# Substitutions in a minibinder against AF_1993

The target was the uncharacterized Archaeoglobus fulgidus protein AF_1993: NYYYEANYDKELVAYDEGVFNDRVHFTSELLGPGTYRIIAGGTGIVEDIEIIDRSGNVVAKHEDTTNLLYGSSNSFVVRVNYAPPNPGEEYEATIEIYRYVEK

The starting minibinder had 93 residues: SKVRITIKIEADSPEEAKKLLEEILKFALELARKLGITVRYRIKIEDGTIEIRIFVEAEDPEVAREFAKKIEQLAREIADQMGVKVEITIEVE

This is the structural model for those sequences.
């Protein structure tokens, strides 16, 4: 588990948390160009992290991580999909999005 | 036209790997601006290896190919100067 954090300043640009018992998603505001760290967590299942372009098209879908380091030369939206660990079970969902900036 | 460029950086020093990654990314973003195209990228760091995967979609296939060729050329040139090994894969879809 290697980080950029020692060598970059980063700015928290989105944070949310909640308690749910059904499938839910988090959708960010439109994020500007740049490099971002997207961390999805909680006690439920993080099914995927989707990247959505300005036209509303899903241009990438990441099912292999809950800690994604991603960027673009254009604006995009992040959508994270969550599910309960067992049907109807109450769970916590969290999302943190950081933008990396040059020192 | 869609092109994917995968660059795996194998360096003895995390600092060297990071420097090469930053040079590649800085150049890619400037070139994308000049060519009027959108690039997206994912960075993975696994057990002493840094991998950057760059995705380009351009209306003109020649533009996508030009982008990929220039990124590869730069990456190899800087890697040679630093004494760092890179593996570069270009996939055209």
């Amino acid at each position: 588990n290697y980080y950029y954090e020692a060598n970059y300043d980063k700015e928290l640009v989105a944070y949310d948390e909640g308690v749910f018992n059904d499938r839910v998603h988090f959708t960010s505001e439109l994020l500007g160009p740049g490099t971002y760290r997207i961390i999805a967590g909680g006690t439920g299942i993080v099914e995927d992290i989707e990247i959505i372009d300005r036209s509303g098209n899903v241009v990438a879908k990441h099912e292999d991580t809950t800690n994604l380091l991603y960027g673009s030369s254009n604006s995009f939206v992040v959508r994270v999909n969550y599910a309960p660990p067992n049907p109807g079970e109450e769970y916590e969902a969290t999302i943190e999005i950081y933008r990396y900036v040059e020192k | 036209s869609k092109v994917r460029i995968t660059i795996k950086i194998e360096a003895d020093s995390p600092e060297e790997a990071k420097k090469l990654l930053e040079e590649i990314l800085k150049f890619a973003l400037e070139l994308a601006r000049k060519l009027g195209i959108t690039v997206r990228y994912r960075i993975k760091i696994e057990d002493g290896t840094i991998e950057i995967r760059i995705f380009v979609e351009a209306e003109d296939p020649e533009v996508a190919r030009e982008f990929a060729k220039k990124i590869e050329q730069l990456a190899r040139e800087i890697a040679d100067q630093m004494g760092v090994k890179v593996e570069i894969t270009i996939e055209v879809e």

The site combined a target strand with a short helix near the target's N-terminus. Binder strand 2 lay alongside the target strand, with Val39, Tyr41 and Ile43 forming backbone hydrogen bonds to target Ser73, Gly71 and Leu69, respectively. Binder helix 1 rested against target Tyr4, Asn7 and Tyr8. Below, residues belong to the binder unless marked as the target's. Every structure and binding effect described here was computed, not measured.

## Design 1: Gly11, Leu17 and Glu53

This design put glycine in place of loop residue Ala11, leucine in place of Ala17 in helix 1, and glutamate in place of Arg53 in strand 3. None had steadily touched the target. Predicted affinity was essentially unchanged. Leu17 only grazed target Tyr3, probably too lightly to matter, and the starting design remained the parent sequence.

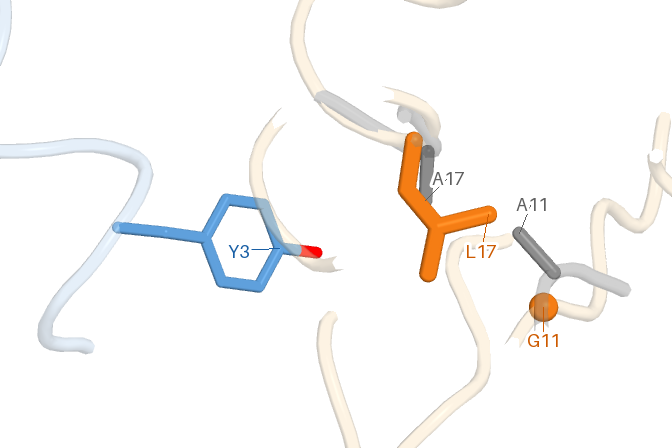
Leu17 and Gly11 with target Tyr3, showing old side chains in gray, new ones in orange and target residues in blue. In every panel, a dashed line is a polar contact in that particular model; the text goes by what most predictions agree on, which may be fewer bonds.

## Design 2: Arg2 and Glu53

Arginine in place of Lys2, in strand 1, accompanied glutamate in place of Arg53. Neither old residue had a lasting target contact. The design was level with the parent sequence by the score and was set aside. Arg2 kept the positive charge and merely brushed target Val59.

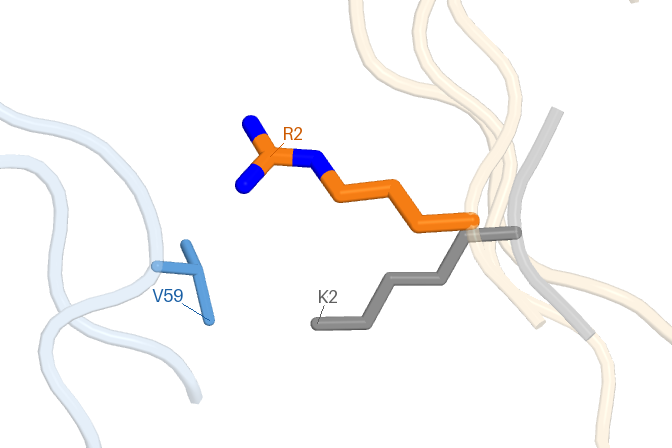
Arginine in place of Lys2, with target Val59.

## Design 3: Glu53 and Ile57

Glutamate went in place of Arg53 and isoleucine in place of Glu57, both outside the interface on strand 3. The result was a slightly better predicted binder and became the parent sequence. Neither new residue reached the target. Arg42 gained a hydrogen bond to target His62, but had also done so in design 2, so the contacts left the gain unexplained.

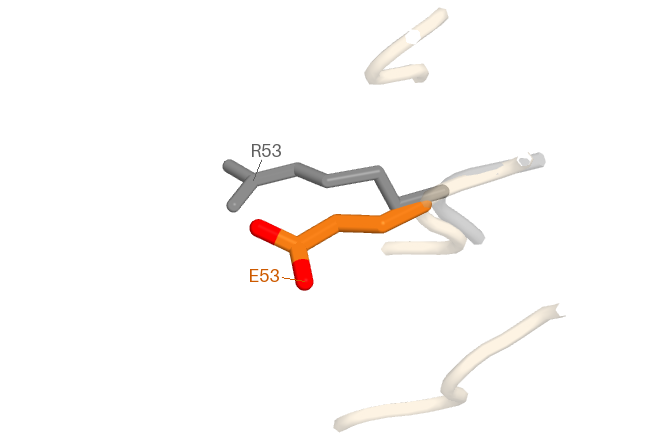
Glutamate in place of Arg53, with no target residue near enough to draw.

## Design 4: Met55 and Glu57

Methionine in place of Phe55 and glutamate in place of Ile57 changed strand 3 residues that lacked steady target contacts. Predicted affinity hardly moved, and neither was kept. Met55 skimmed target Tyr70, while gains and losses elsewhere, mostly along helix 1, may have cancelled.

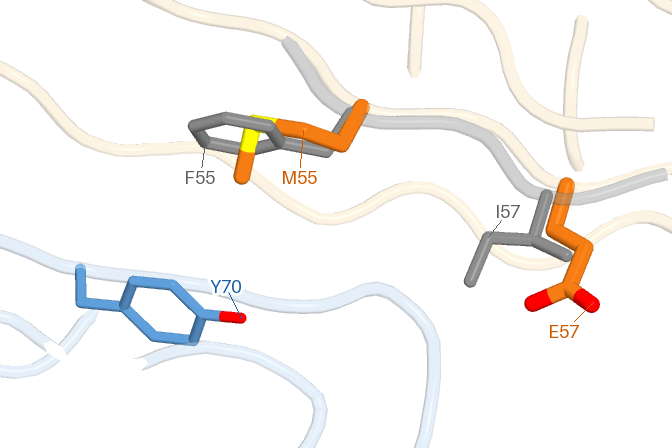
Met55 and Glu57, with target Tyr70.

## Design 5: Arg55 and Glu57

The same noncontacting positions received arginine in place of Phe55 and glutamate in place of Ile57. This was a comparable predicted binder, so the parent sequence stood. Neither residue engaged the target, which may explain why position 55 tolerated aromatic, flexible and charged side chains.

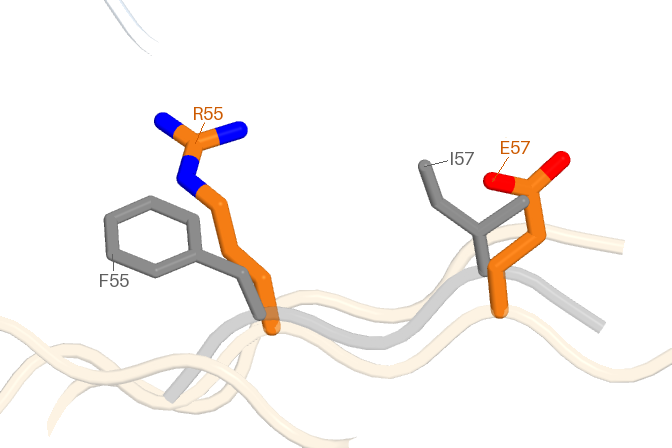
Arg55 and Glu57, with no target residue close by.

## Design 6: Gln57

Glutamine was tried alone in place of Ile57, away from the target. The score did not separate it from the parent sequence, which was retained. Gln57 also made no steady contact, suggesting that this position had no particular need for a hydrophobic residue.

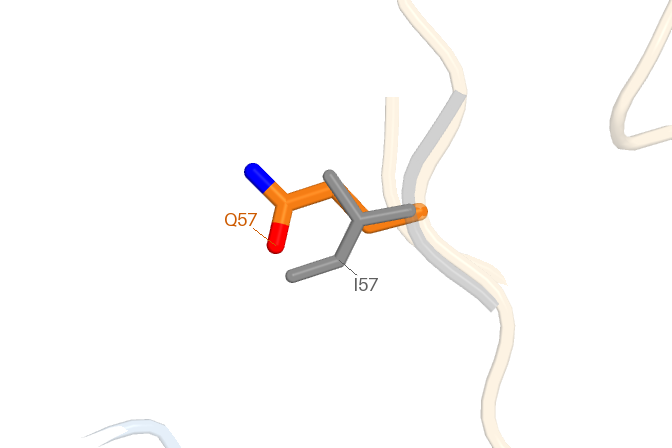
Glutamine in place of Ile57, with no target residue in range.

## Design 7: Met29 and Glu57

Methionine went in place of Leu29, a helix 1 residue resting on target Ser73, with glutamate in place of the noncontacting Ile57. Predicted affinity held steady, and both were dropped. Met29 touched target Ser72 as well as Ser73, but small polar serines probably offered little hydrophobic surface to bury.

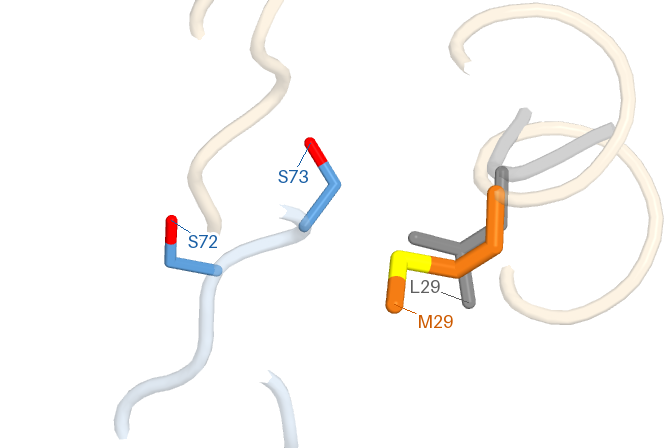
Methionine in place of Leu29, with target Ser72 and Ser73.

## Design 8: Leu54 and Glu57

Leucine in place of Ile54 joined glutamate in place of Ile57, both strand 3 positions clear of the target. Slightly superior by the score, this became the parent sequence. Neither new residue touched the target, and the contacts offered no explanation.

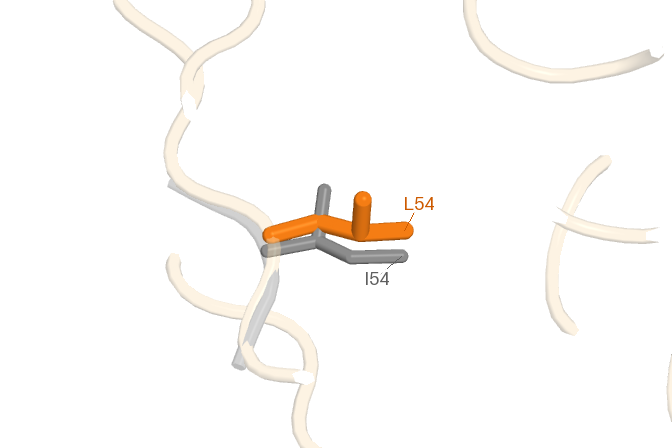
Leucine in place of Ile54, with no target residue nearby.

## Design 9: Leu18, Arg19, Arg26 and Ile54

Helix 1 received leucine in place of Lys18 and arginine in place of both Lys19 and Lys26, while isoleucine returned in place of Leu54. Only Lys18 had touched the target, at Tyr3, Asn7 and Tyr8. Predicted affinity was slightly higher, and all four were carried forward. Leu18 lay against target Tyr4 and Asn7, although Leu21 lost contact with that tyrosine. A nonpolar side chain may have suited this aromatic patch, but no substitution was isolated.

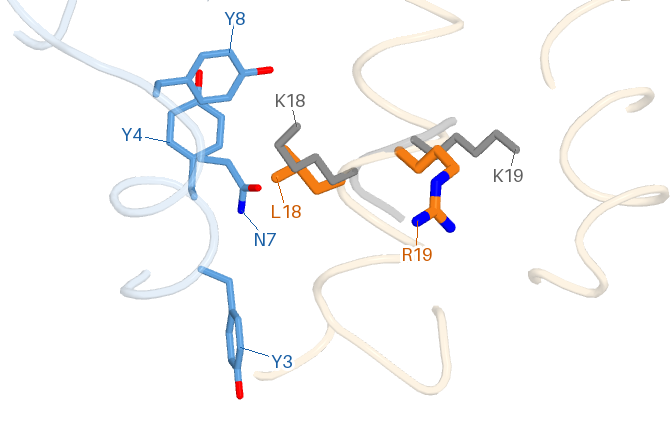
Leu18 and Arg19, with target Tyr3, Tyr4, Asn7 and Tyr8.

## Design 10: Phe18

Phenylalanine went in place of Leu18, which had contacted target Tyr4 and Asn7. The design was neither a better nor a poorer predicted binder and was not adopted. The ring additionally reached target Tyr8, but the broader contact was apparently insufficient alone.

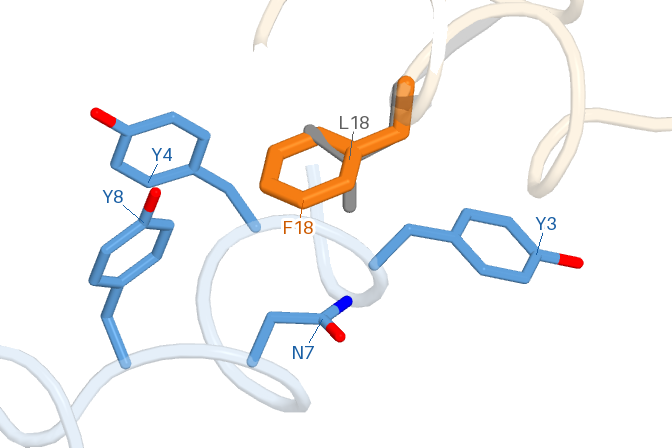
Phenylalanine in place of Leu18, with target Tyr3, Tyr4, Asn7 and Tyr8.

## Design 11: Gln41

Glutamine was put in place of Tyr41, in the middle of strand 2. Besides its backbone pairing, the tyrosine had hydrogen-bonded to target Thr35 and covered target Thr35, Gly71 and Ser72. Predicted affinity was far lower, and Tyr41 stayed. The binder could not be placed reliably on the target. Glutamine can form hydrogen bonds, but probably could not replace the ring's reach and flat packing surface.

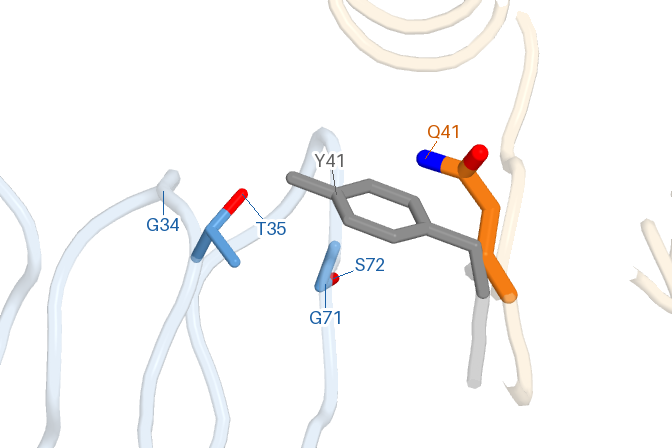
Glutamine in place of Tyr41, with target Gly34, Thr35, Gly71 and Ser72.

## Design 12: Ile39 and Phe50

Isoleucine went in place of Val39, the backbone partner of target Ser73, and phenylalanine in place of Ile50, a noncontacting strand 3 residue. By the score this was a tie, leaving the parent sequence unchanged. Ile39 kept the pairing and added a hydrogen bond from its backbone to target Ser72, while Phe50 found no steady partner. Valine and isoleucine both favor strands and may have served equally.

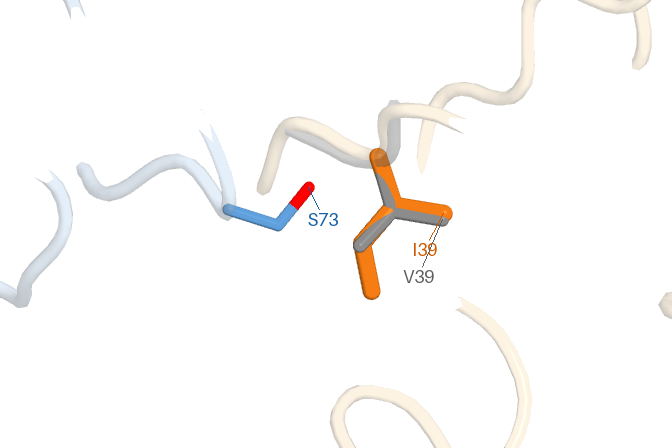
Isoleucine in place of Val39, with target Ser73.

## Design 13: Phe38

Phenylalanine was tried in place of Thr38, which had hydrogen-bonded to target Asn74 from strand 2. It made a poorer predicted binder and was discarded. The ring leaned on target Asn74 without the hydrogen bond. A bulky aromatic group may have fitted this polar edge badly.

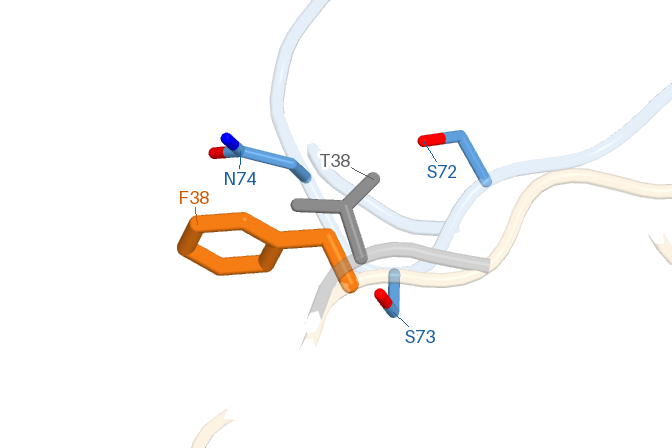
Phenylalanine in place of Thr38, with target Ser72, Ser73 and Asn74.

## Design 14: Phe18, Ile39 and Phe50

This design combined phenylalanine in place of Leu18, isoleucine in place of Val39 and phenylalanine in place of Ile50. Leu18 had touched target Tyr4 and Asn7, Val39 had paired with target Ser73, and Ile50 had no steady contact. Predicted affinity was higher, and this became the parent sequence.

Phe18 now spanned target Tyr3, Tyr4, Asn7 and Tyr8. Phe50 and Ile45 also met target Tyr3, Ile43 reached target Tyr4, and the Ile39 backbone again bonded to target Ser72. Because the same substitutions had been neutral when split between designs 10 and 12, they appeared to cooperate, perhaps by clustering nonpolar side chains around the target's tyrosines.

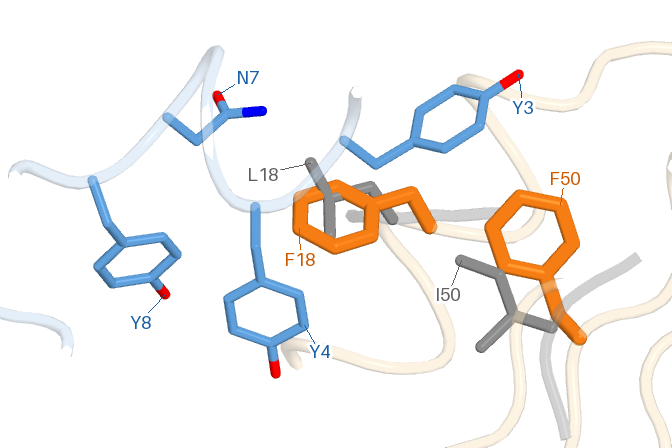
Phe18 and Phe50, with target Tyr3, Tyr4, Asn7 and Tyr8.

## Design 15: Tyr33 and Ile38

Tyrosine went in place of Arg33, a noncontacting helix 1 residue, and isoleucine in place of Thr38, the hydrogen-bond partner of target Asn74. An equivalent predicted binder resulted, and neither was kept. Tyr33 stayed off the target, while Ile38 touched target Asn74 without the bond. This suggested that design 13 had suffered more from the ring's size or shape than from the lost bond.

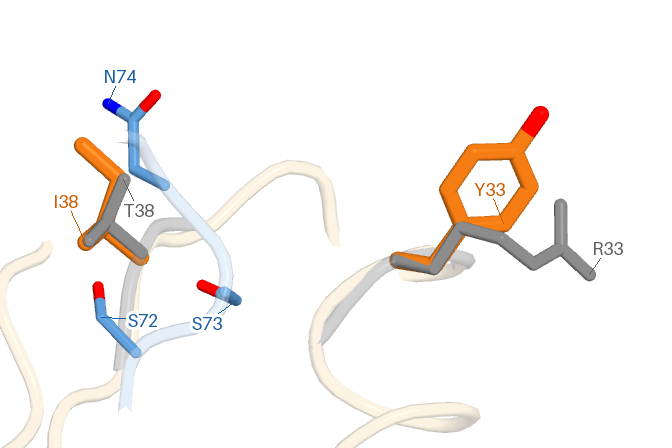
Ile38 and Tyr33, with target Ser72, Ser73 and Asn74.

## Design 16: Phe14, His41 and Trp43

The substitutions were phenylalanine in place of Pro14, histidine in place of Tyr41 and tryptophan in place of Ile43. Pro14, in helix 1, had touched target Tyr3. Tyr41 had engaged target Gly34, Thr35, Gly71 and Ser72, and Ile43 had met target Tyr4 and Leu69. The design was far inferior by the score and was rejected. No dependable binding arrangement emerged. Losing Tyr41 was a plausible cause given design 11, though crowding by Trp43 or the change at position 14 could have contributed.

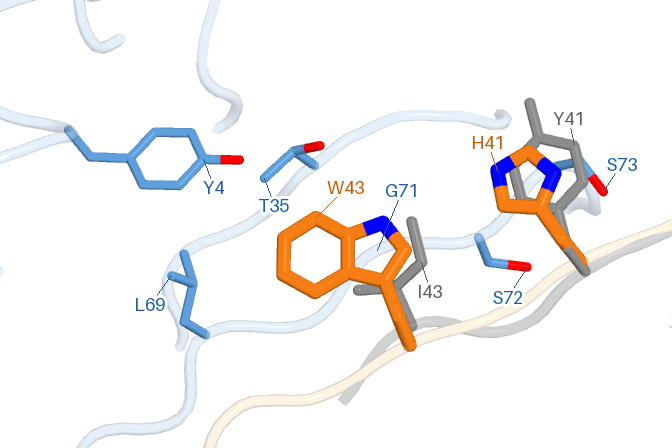
His41 and Trp43, with the old binder overlaid on the new pose, beside target Tyr4, Thr35, Leu69 and Gly71 to Ser73.

## Design 17: Ser29

Serine was put in place of Leu29, which had rested on target Ser73. Predicted affinity was about the same, and the parent sequence stood. The shorter side chain lost that contact, suggesting, as Met29 had, that packing here mattered little.

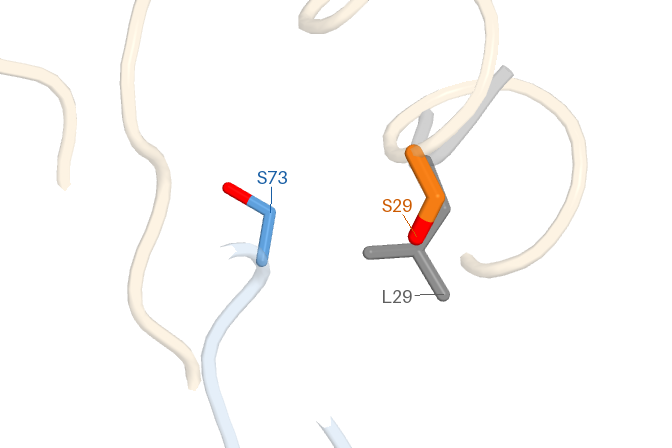
Serine in place of Leu29, with target Ser73.

## The resulting sequence and the target's preferences

Design 14 was the best overall, a far better predicted binder than the start, with a confidently modelled interface. It carried Phe18, Arg19, Arg26, Ile39, Phe50 and Glu53.

Its sequence was: SKVRITIKIEADSPEEAFRLLEEILRFALELARKLGITIRYRIKIEDGTFEIEIFVEAEDPEVAREFAKKIEQLAREIADQMGVKVEITIEVE

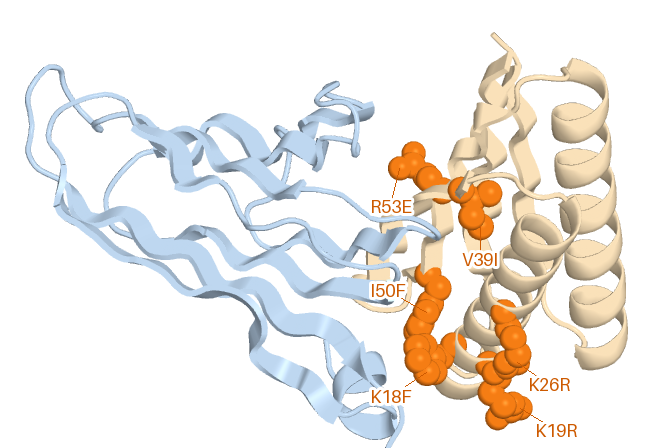
The final complex, with the target pale blue, the binder pale orange and side chains that differ from the start as orange spheres.

The predictions favored a binder strand paired with target Leu69, Gly71 and Ser73, carrying β-branched residues at 39 and 43 and tyrosine at 41 for both packing and hydrogen bonding. Arg40 against target Tyr70, the Arg42 salt bridge to target Asp64 and the Glu22 hydrogen bond to target Tyr8 supported this interface, although those residues were never varied. Against the target's tyrosine-rich helix, the predictions favored aromatic rings at 18 and 50, introduced together with Ile39.

Positions 29, 55 and 57 were tolerant, and position 38 accepted threonine or isoleucine. The predictions argued against phenylalanine at 38 and, most strongly, against the designs that gave up Tyr41.